Researcher: What chemical problem does this site on primosomal replication protein N, from Alcaligenaceae, pose for a nanobody?

The target sequence is: MNHLRFQGWVVSVNPLRYSPAGVAVCEIVLQHDSTVQQASLPRQLSFEVDAIAMGDTAVLLSSLEIGQFIDIHGFIAPLRKSSSRLILHIQSFQTPNAAPNVLV

The starting binder is: EVQLLESGGGEVQPGGSLRLSCAASGFTVSDYVMSWYRQAPGKQREWVSTIFTDGATVYAESVKGRFTISRDNAKNTLYLQMSSLRAEDTAVYYCAKWDVDASQDRIVISSWGQGTLVTVKP

Predicted complex (target, then binder):
Amino acid sequence: MNHLRFQGWVVSVNPLRYSPAGVAVCEIVLQHDSTVQQASLPRQLSFEVDAIAMGDTAVLLSSLEIGQFIDIHGFIAPLRKSSSRLILHIQSFQTPNAAPNVLV
Amino acid sequence: EVQLLESGGGEVQPGGSLRLSCAASGFTVSDYVMSWYRQAPGKQREWVSTIFTDGATVYAESVKGRFTISRDNAKNTLYLQMSSLRAEDTAVYYCAKWDVDASQDRIVISSWGQGTLVTVKP
Repeated sequence: MNHLRFQGWVVSVNPLRYSPAGVAVCEIVLQHDSTVQQASLPRQLSFEVDAIAMGDTAVLLSSLEIGQFIDIHGFIAPLRKSSSRLILHIQSFQTPNAAPNVLV
Repeated sequence: EVQLLESGGGEVQPGGSLRLSCAASGFTVSDYVMSWYRQAPGKQREWVSTIFTDGATVYAESVKGRFTISRDNAKNTLYLQMSSLRAEDTAVYYCAKWDVDASQDRIVISSWGQGTLVTVKP
């Protein structure tokens, strides 16, 4: 089992590209800021993470704007077998309404 | 109690500058993601800029290079320095605080300020 839910702000969106097999690929960087409980103590987190999507999800991801808040489902894996650097693999995402839209 | 109080709005000529302030009480500004939004008459509220807890900043394309978000932790205040102002920058400007909604274990905007009006005269 390798299942991850993650929330973040889009801080960069690379142009849509295609693998040699013709699969759409999109790479983004997400900022995450939150407070979590660890050993019953609050811990403030603030970091960037690289993320990647493939196929139809990549096409949708490529249209995101800088500063947009997203909620994702995916899994965590290294970019290469021997890499210590983990990357976030986006299987699906939503753009929750983070602010009320009010015409006053 | 959490309060956000914007100030510094006013009338300005095109090309002019203003600094908006958002005085915060009931929480420490540097512990939360903070944003500026704006709303022109008859339009939806739009995002302007965000500062993260580590101090990193992001800007909407329409304001990048002209606006600077910052904070003063000693005064517990968020700022928006605006320069090279244009007619399309005319709006009510709001500061917003992001927080975890404990009931849903998700991040939302938990508080808004009252707004401060910026008018750029033609």

Modeller: The site consists largely of strands, where the target's hydrophobic Trp9, Val11 and Phe69 lie among polar residues such as Gln31, Asp33 and Ser46. A binder has to cover greasy surface without stranding polar groups. Every structure here is computed, and every verdict on binding is a prediction from the modelled interface, not a measurement. Numbering runs sequentially along each chain, with no antibody scheme. Each step is compared with its parent, the best design so far.

Researcher: True or false: with Asp105→Thr in CDR3, the binder no longer binds as well as the parent.

Modeller: False; it is predicted to bind about as well. Either residue only grazes the target's Gln7, so this side chain probably contributes little. Asp105 stays.

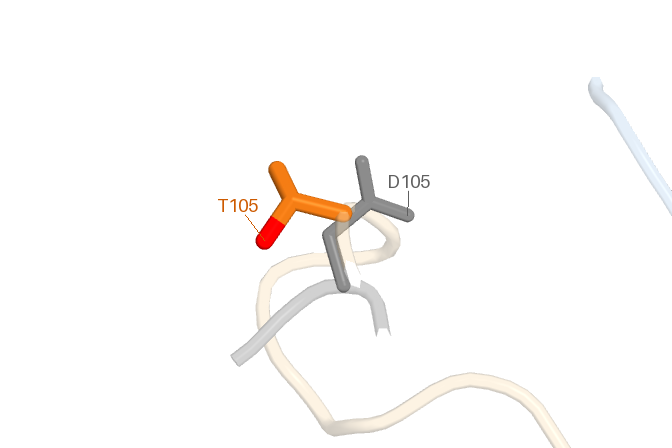
Asp105→Thr, with the old side chain gray and the new one orange; target residues, blue in close-ups, are too distant to appear here. Only one of the repeated predictions is pictured each time, with dashes for its possible hydrogen bonds; the text follows the consensus of the predictions, so the two can differ.

Researcher: Predict the effect of Phe52→Asn, in CDR2, on complex formation.

Modeller: It is predicted to be strongly disfavoured. The parent's ring lies against the target's Trp9, Val11, Gln31 and Asp33, while the variant has no reliable placement. A small polar amide probably cannot replace that broad cover.

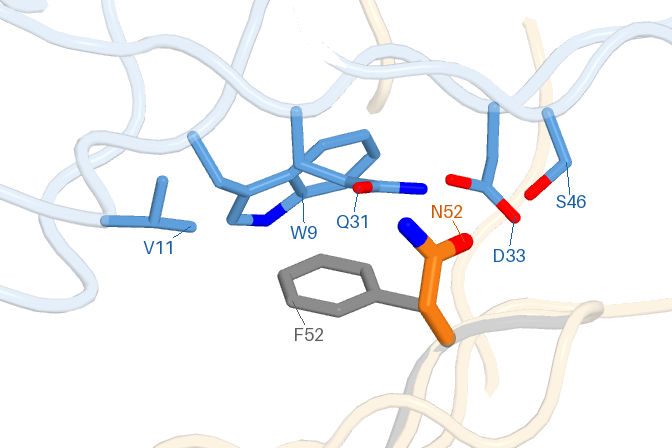
Phe52→Asn laid onto the parent's pose, with target Trp9, Val11, Gln31 and Asp33.

Researcher: Rate Asp54→Ser, in CDR2, as positive, negative or null for affinity.

Modeller: Positive, by prediction. Aspartate hydrogen-bonds to the target's Ser46, whereas serine only brushes Ser46 and Asp33. Removing a negative charge near Asp33 may outweigh the lost bond. This variant becomes the parent.

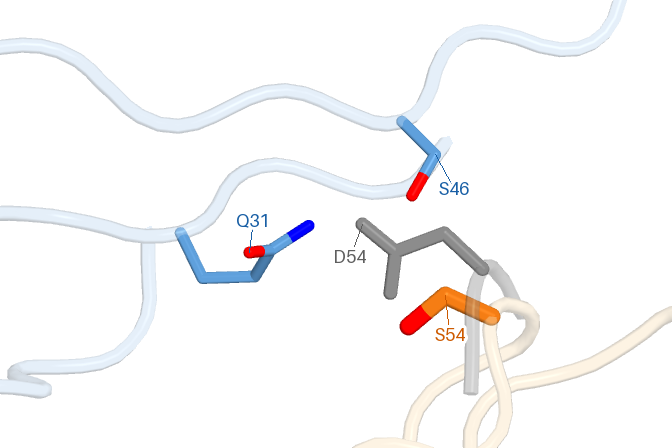
Asp54→Ser beside target Gln31 and Ser46.

Researcher: True or false: Trp98→Tyr, in CDR3, weakens binding.

Modeller: True; predicted binding is far weaker. Tryptophan rests on the target's Trp9 and Phe69, and with tyrosine no dependable pose emerges. Those aromatic partners may need the larger face of an indole.

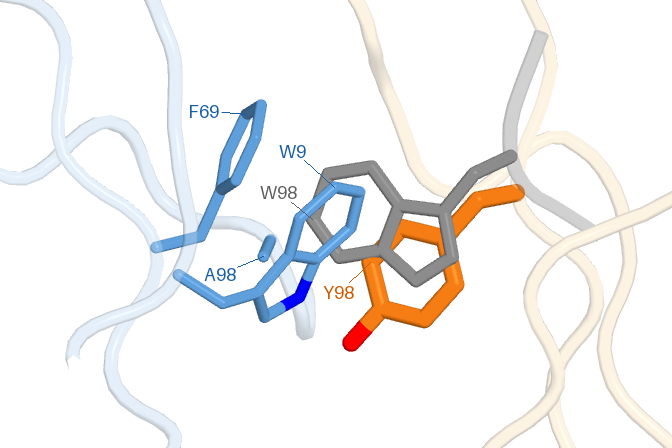
Trp98→Tyr with target Trp9, Phe69 and Ala98.

Researcher: What does Phe52→Val do to complex formation?

Modeller: It is predicted to disfavour it heavily. The ring that covers target Trp9 and its neighbours is gone, and the binder cannot be placed with confidence. Valine is hydrophobic but short, which suggests that greasiness alone is insufficient.

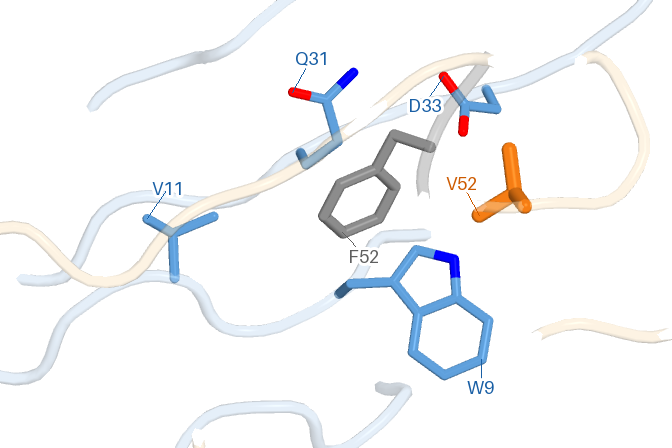
Phe52→Val with target Trp9, Val11, Gln31 and Asp33.

Researcher: How does Val33→Pro, in the binder's CDR1, rate for affinity?

Modeller: Strongly negative in the prediction. Valine sits against the target's Trp9 and Asp33. Proline restricts the backbone and removes an amide hydrogen, which might disturb the loop in this parent, but there is no trustworthy pose to show it.

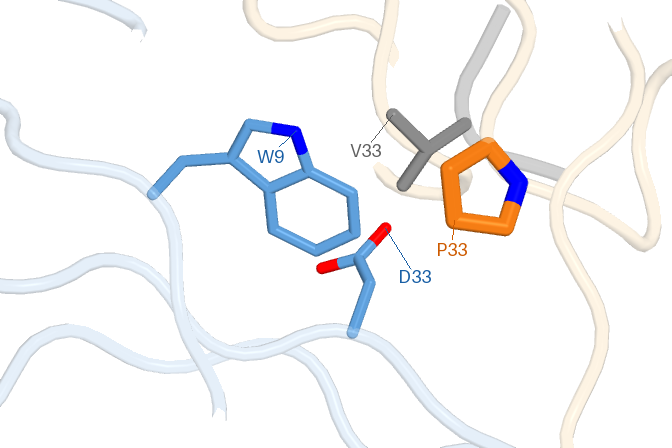
Val33→Pro beside target Trp9 and Asp33.

Researcher: True or false: with Phe52→Arg, the binder falls behind the parent.

Modeller: True; it is expected to bind far less well, and its position is uncertain. Arginine could in principle pair with the target's Asp33, but a flexible, charged chain seems a poor substitute for a ring over Trp9 and Val11.

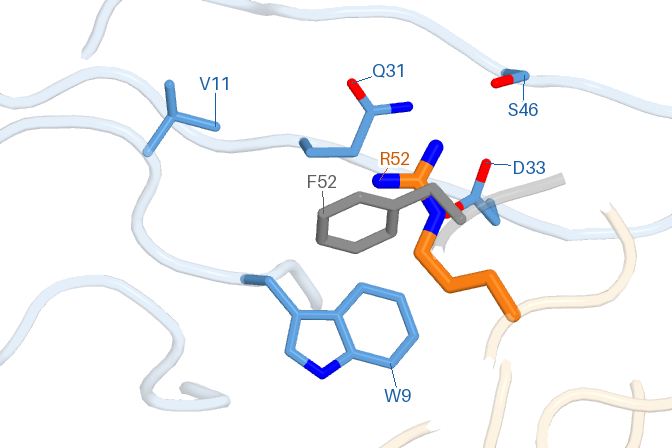
Phe52→Arg with target Trp9, Val11, Gln31 and Asp33.

Researcher: Predict how Val100→Thr, in CDR3, affects complex formation.

Modeller: Complex formation is predicted to be favoured. Valine hardly reaches the target's Ser34 and Thr35. Threonine has nearly the same shape, but its hydroxyl hydrogen-bonds to the Thr35 backbone, which plausibly explains the gain. Thr100 joins Ser54 in the parent.

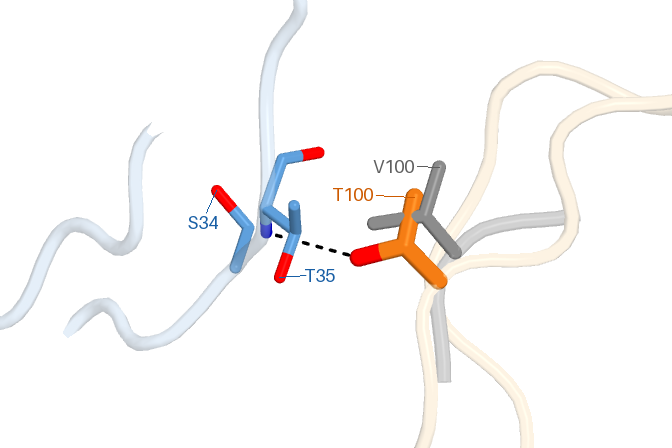
Val100→Thr beside target Ser34 and Thr35.

Researcher: Is Val58→Tyr, in CDR2, positive, negative or null for affinity?

Modeller: Negative, as modelled. In this parent valine touches the target's Ile66. Tyrosine reaches Val11 too, while the binder's Phe52 loses contact with Val11. The ring may be too bulky here, though the contacts alone do not settle the cause.

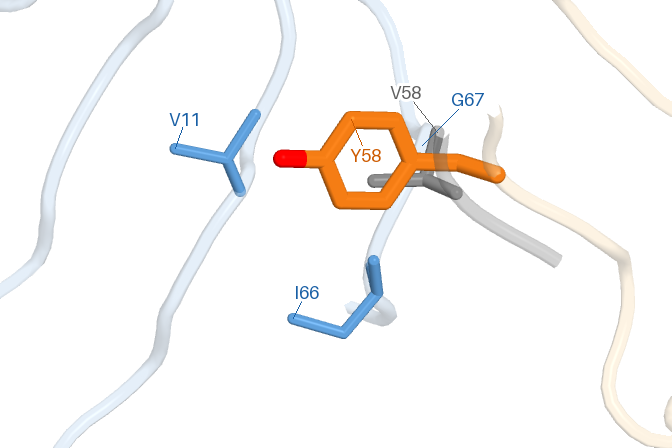
Val58→Tyr with target Val11, Ile66 and Gly67.

Researcher: True or false: Thr53→Leu, in CDR2, costs the binder affinity.

Modeller: False; predicted binding is about the same. Threonine's side-chain hydrogen bonds to target Asp33 and Ser46 give way to leucine packing against both, and the backbone bond to Asp33 survives. The trade appears even, and the parent keeps Thr53.

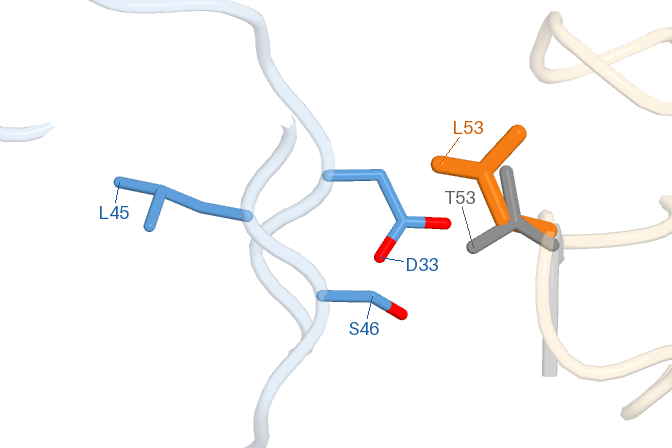
Thr53→Leu with target Asp33, Leu45 and Ser46.

Researcher: What is the outcome of Val58→Leu for complex formation?

Modeller: It is predicted to be essentially unaffected. Leucine touches target Val11 as well as Ile66, and the binder's Asp105 gains a salt bridge and a backbone hydrogen bond to target Arg5. However, binder Phe52 lets go of Val11, and binder Ile107 of Ser34. These shifts may cancel, and Val58 stays.

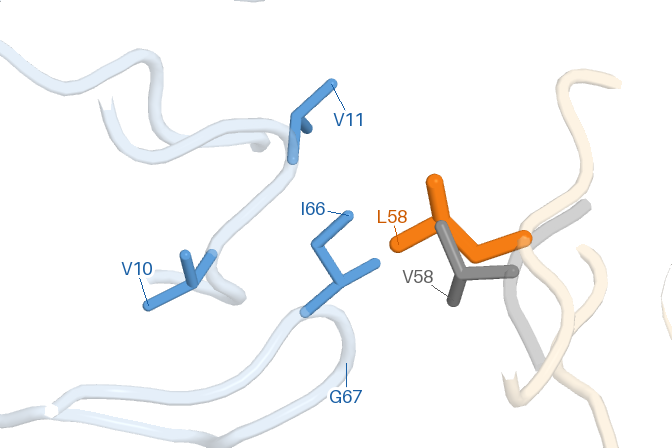
Val58→Leu with target Val10, Val11, Ile66 and Gly67.

Researcher: Rate Phe52→Tyr for affinity.

Modeller: The prediction is strongly negative. The ring still meets the target's Trp9 and Gln31 but loses Val11. That seems too little to explain so large a drop; the added hydroxyl may lack room or a partner.

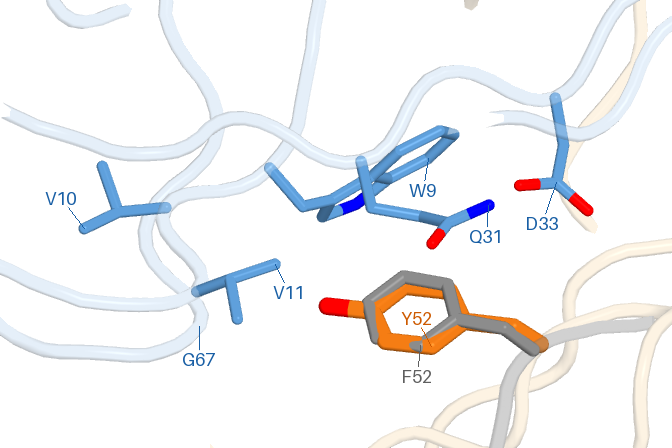
Phe52→Tyr with target Trp9, Val11, Gln31 and their neighbours.

Researcher: True or false: with Val33→Arg, the binder holds the target less well.

Modeller: True, and by a wide predicted margin. Valine fits against target Trp9 and Asp33, whereas the arginine variant finds no convincing pose. Its length probably outweighs any attraction to the aspartate.

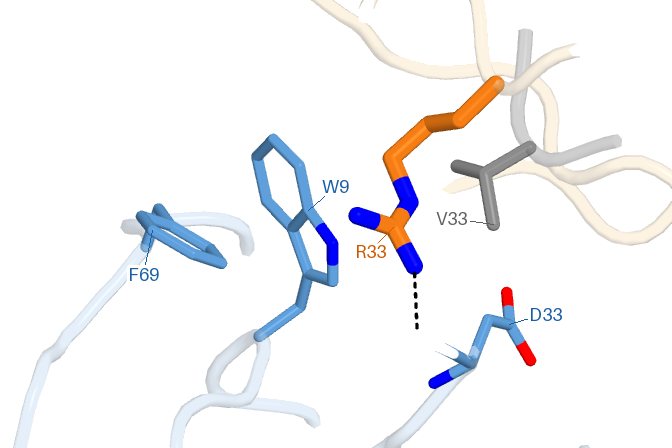
Val33→Arg with target Trp9, Asp33 and Phe69.

Researcher: Predict the effect of Ile107→Gly, in CDR3, on complex formation.

Modeller: Little change is predicted. Packing against the target's Gln7, Trp9, Ser34 and Phe69 disappears, but the backbone hydrogen bond to Gln7 holds. The binder's Thr53 and Ser54 also gain hydrogen bonds to target Gln44 and Ser46, respectively. Either those compensate or the isoleucine matters less than its contacts suggest. The parent retains Ile107.

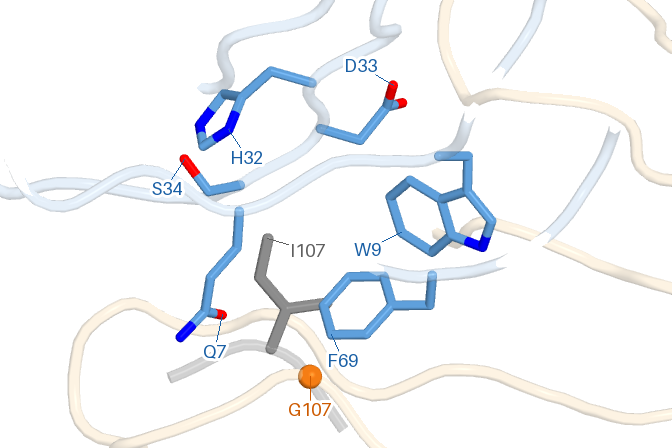
Ile107→Gly with target Gln7, Trp9, Ser34 and Phe69.

Researcher: Positive, negative or null for affinity: Phe52→Met?

Modeller: Strongly negative, as computed. Methionine keeps the contacts with target Trp9 and Gln31 and loses Val11. Although sizeable and hydrophobic, it lacks the flat, rigid face that this spot seems to prefer.

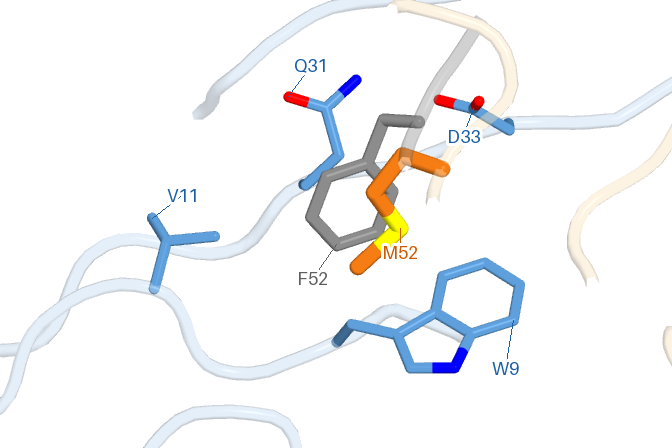
Phe52→Met with target Trp9, Val11, Gln31 and Asp33.

Researcher: True or false: Trp98→Phe leaves the binder weaker than the parent.

Modeller: True; it is predicted to be much weaker. Both rings touch the target's Trp9 and Phe69, so the contact partners do not explain it. Together with the tyrosine result, it suggests that the indole's size or shape matters.

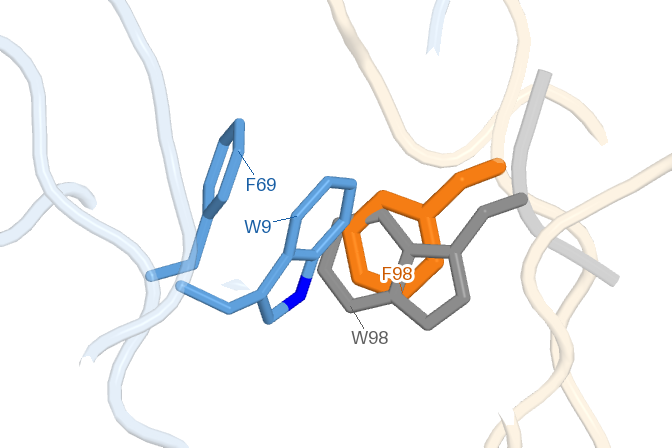
Trp98→Phe beside target Trp9 and Phe69.

Researcher: How do you rate Thr53→His for affinity?

Modeller: It is expected to be negative. Histidine keeps the backbone bond to target Asp33 and gains a hydrogen bond to Gln44, but gives up threonine's side-chain bonds to Asp33 and Ser46. Binder Phe52 also slips off Val11. Leucine loses the same bonds without penalty, so the ring's fit may be the problem.

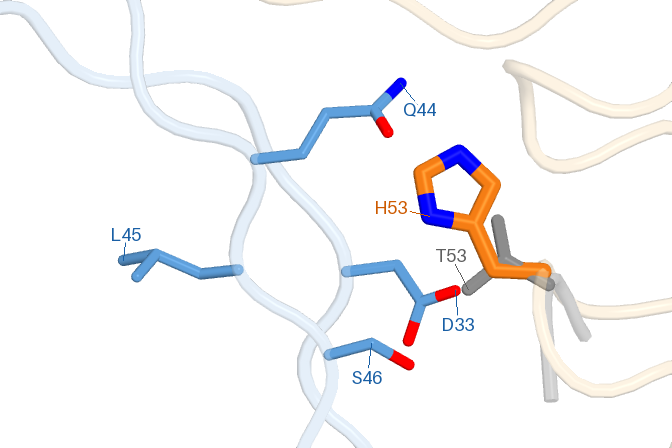
Thr53→His with target Asp33, Gln44, Leu45 and Ser46.

Researcher: Predict the outcome of Val33→Pro, Thr53→Leu and Val58→Leu together on complex formation.

Modeller: Complex formation is predicted to be favoured, and all three are kept. Pro33 rests on the target's Trp9 and Asp33, as valine does. Leu53 holds the backbone bond to Asp33 and swaps side-chain hydrogen bonds for packing against Asp33 and Gln44. Leu58 touches target Val11 in place of Ile66. Elsewhere in the binder, Asp31 gains a hydrogen bond to Gln44, while Phe52 loses Val11 and Ile107 loses Ser34.

Singly, each leucine is about neutral, and proline is far worse in an earlier parent lacking Thr100. The residues may accommodate one another, but no single mutation can take the credit.

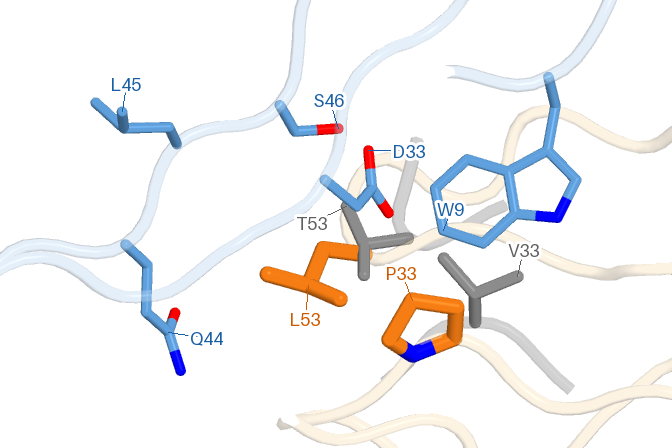
Thr53→Leu and Val33→Pro with target Trp9, Asp33, Gln44 and Ser46.

Researcher: Which design ranks highest overall?

Modeller: The one carrying Val33→Pro, Thr53→Leu, Asp54→Ser, Val58→Leu and Val100→Thr. It is predicted to bind far better than the starting binder, with moderate confidence in its modelled interface.

Its sequence is: EVQLLESGGGEVQPGGSLRLSCAASGFTVSDYPMSWYRQAPGKQREWVSTIFLSGATLYAESVKGRFTISRDNAKNTLYLQMSSLRAEDTAVYYCAKWDTDASQDRIVISSWGQGTLVTVKP

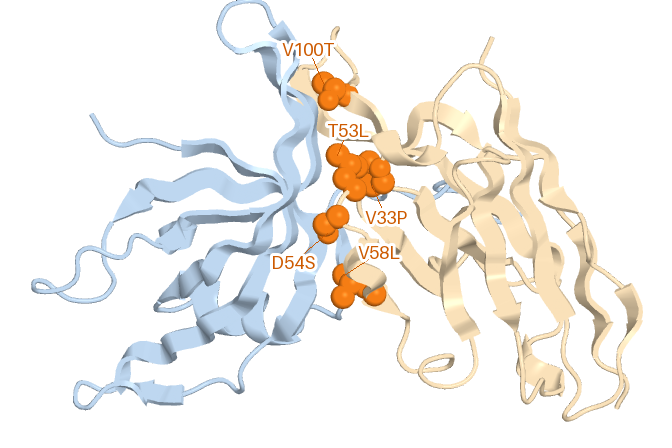
The whole final complex, with the target pale blue, the binder pale orange and side chains that differ from the start as orange spheres.

Researcher: What does this target want from a binder?

Modeller: The predictions favour two particular aromatics against the target's Trp9: the binder's Phe52, which also meets Gln31 and Asp33, and its Trp98, which also meets Phe69. Every replacement tried at either position is far worse, even another aromatic. The framework's Tyr37, Trp47 and Trp112 touch target loops, though no step tests them.

Around that core, the predictions favour a small, uncharged serine at binder position 54 and a threonine at 100, whose hydroxyl can reach the target's backbone. Positions 53 and 107 keep their backbone hydrogen bonds to target Asp33 and Gln7 as their side chains change, with 53 accepting threonine or leucine and 107 tolerating even glycine. Position 58 suits valine or leucine. Position 33 suits a compact residue: valine, or proline in the company of Leu53, Leu58 and Thr100.

They disfavour arginine at 33, histidine at 53, aspartate at 54 and tyrosine at 58, along with any of the tested substitutes for the rings at 52 and 98.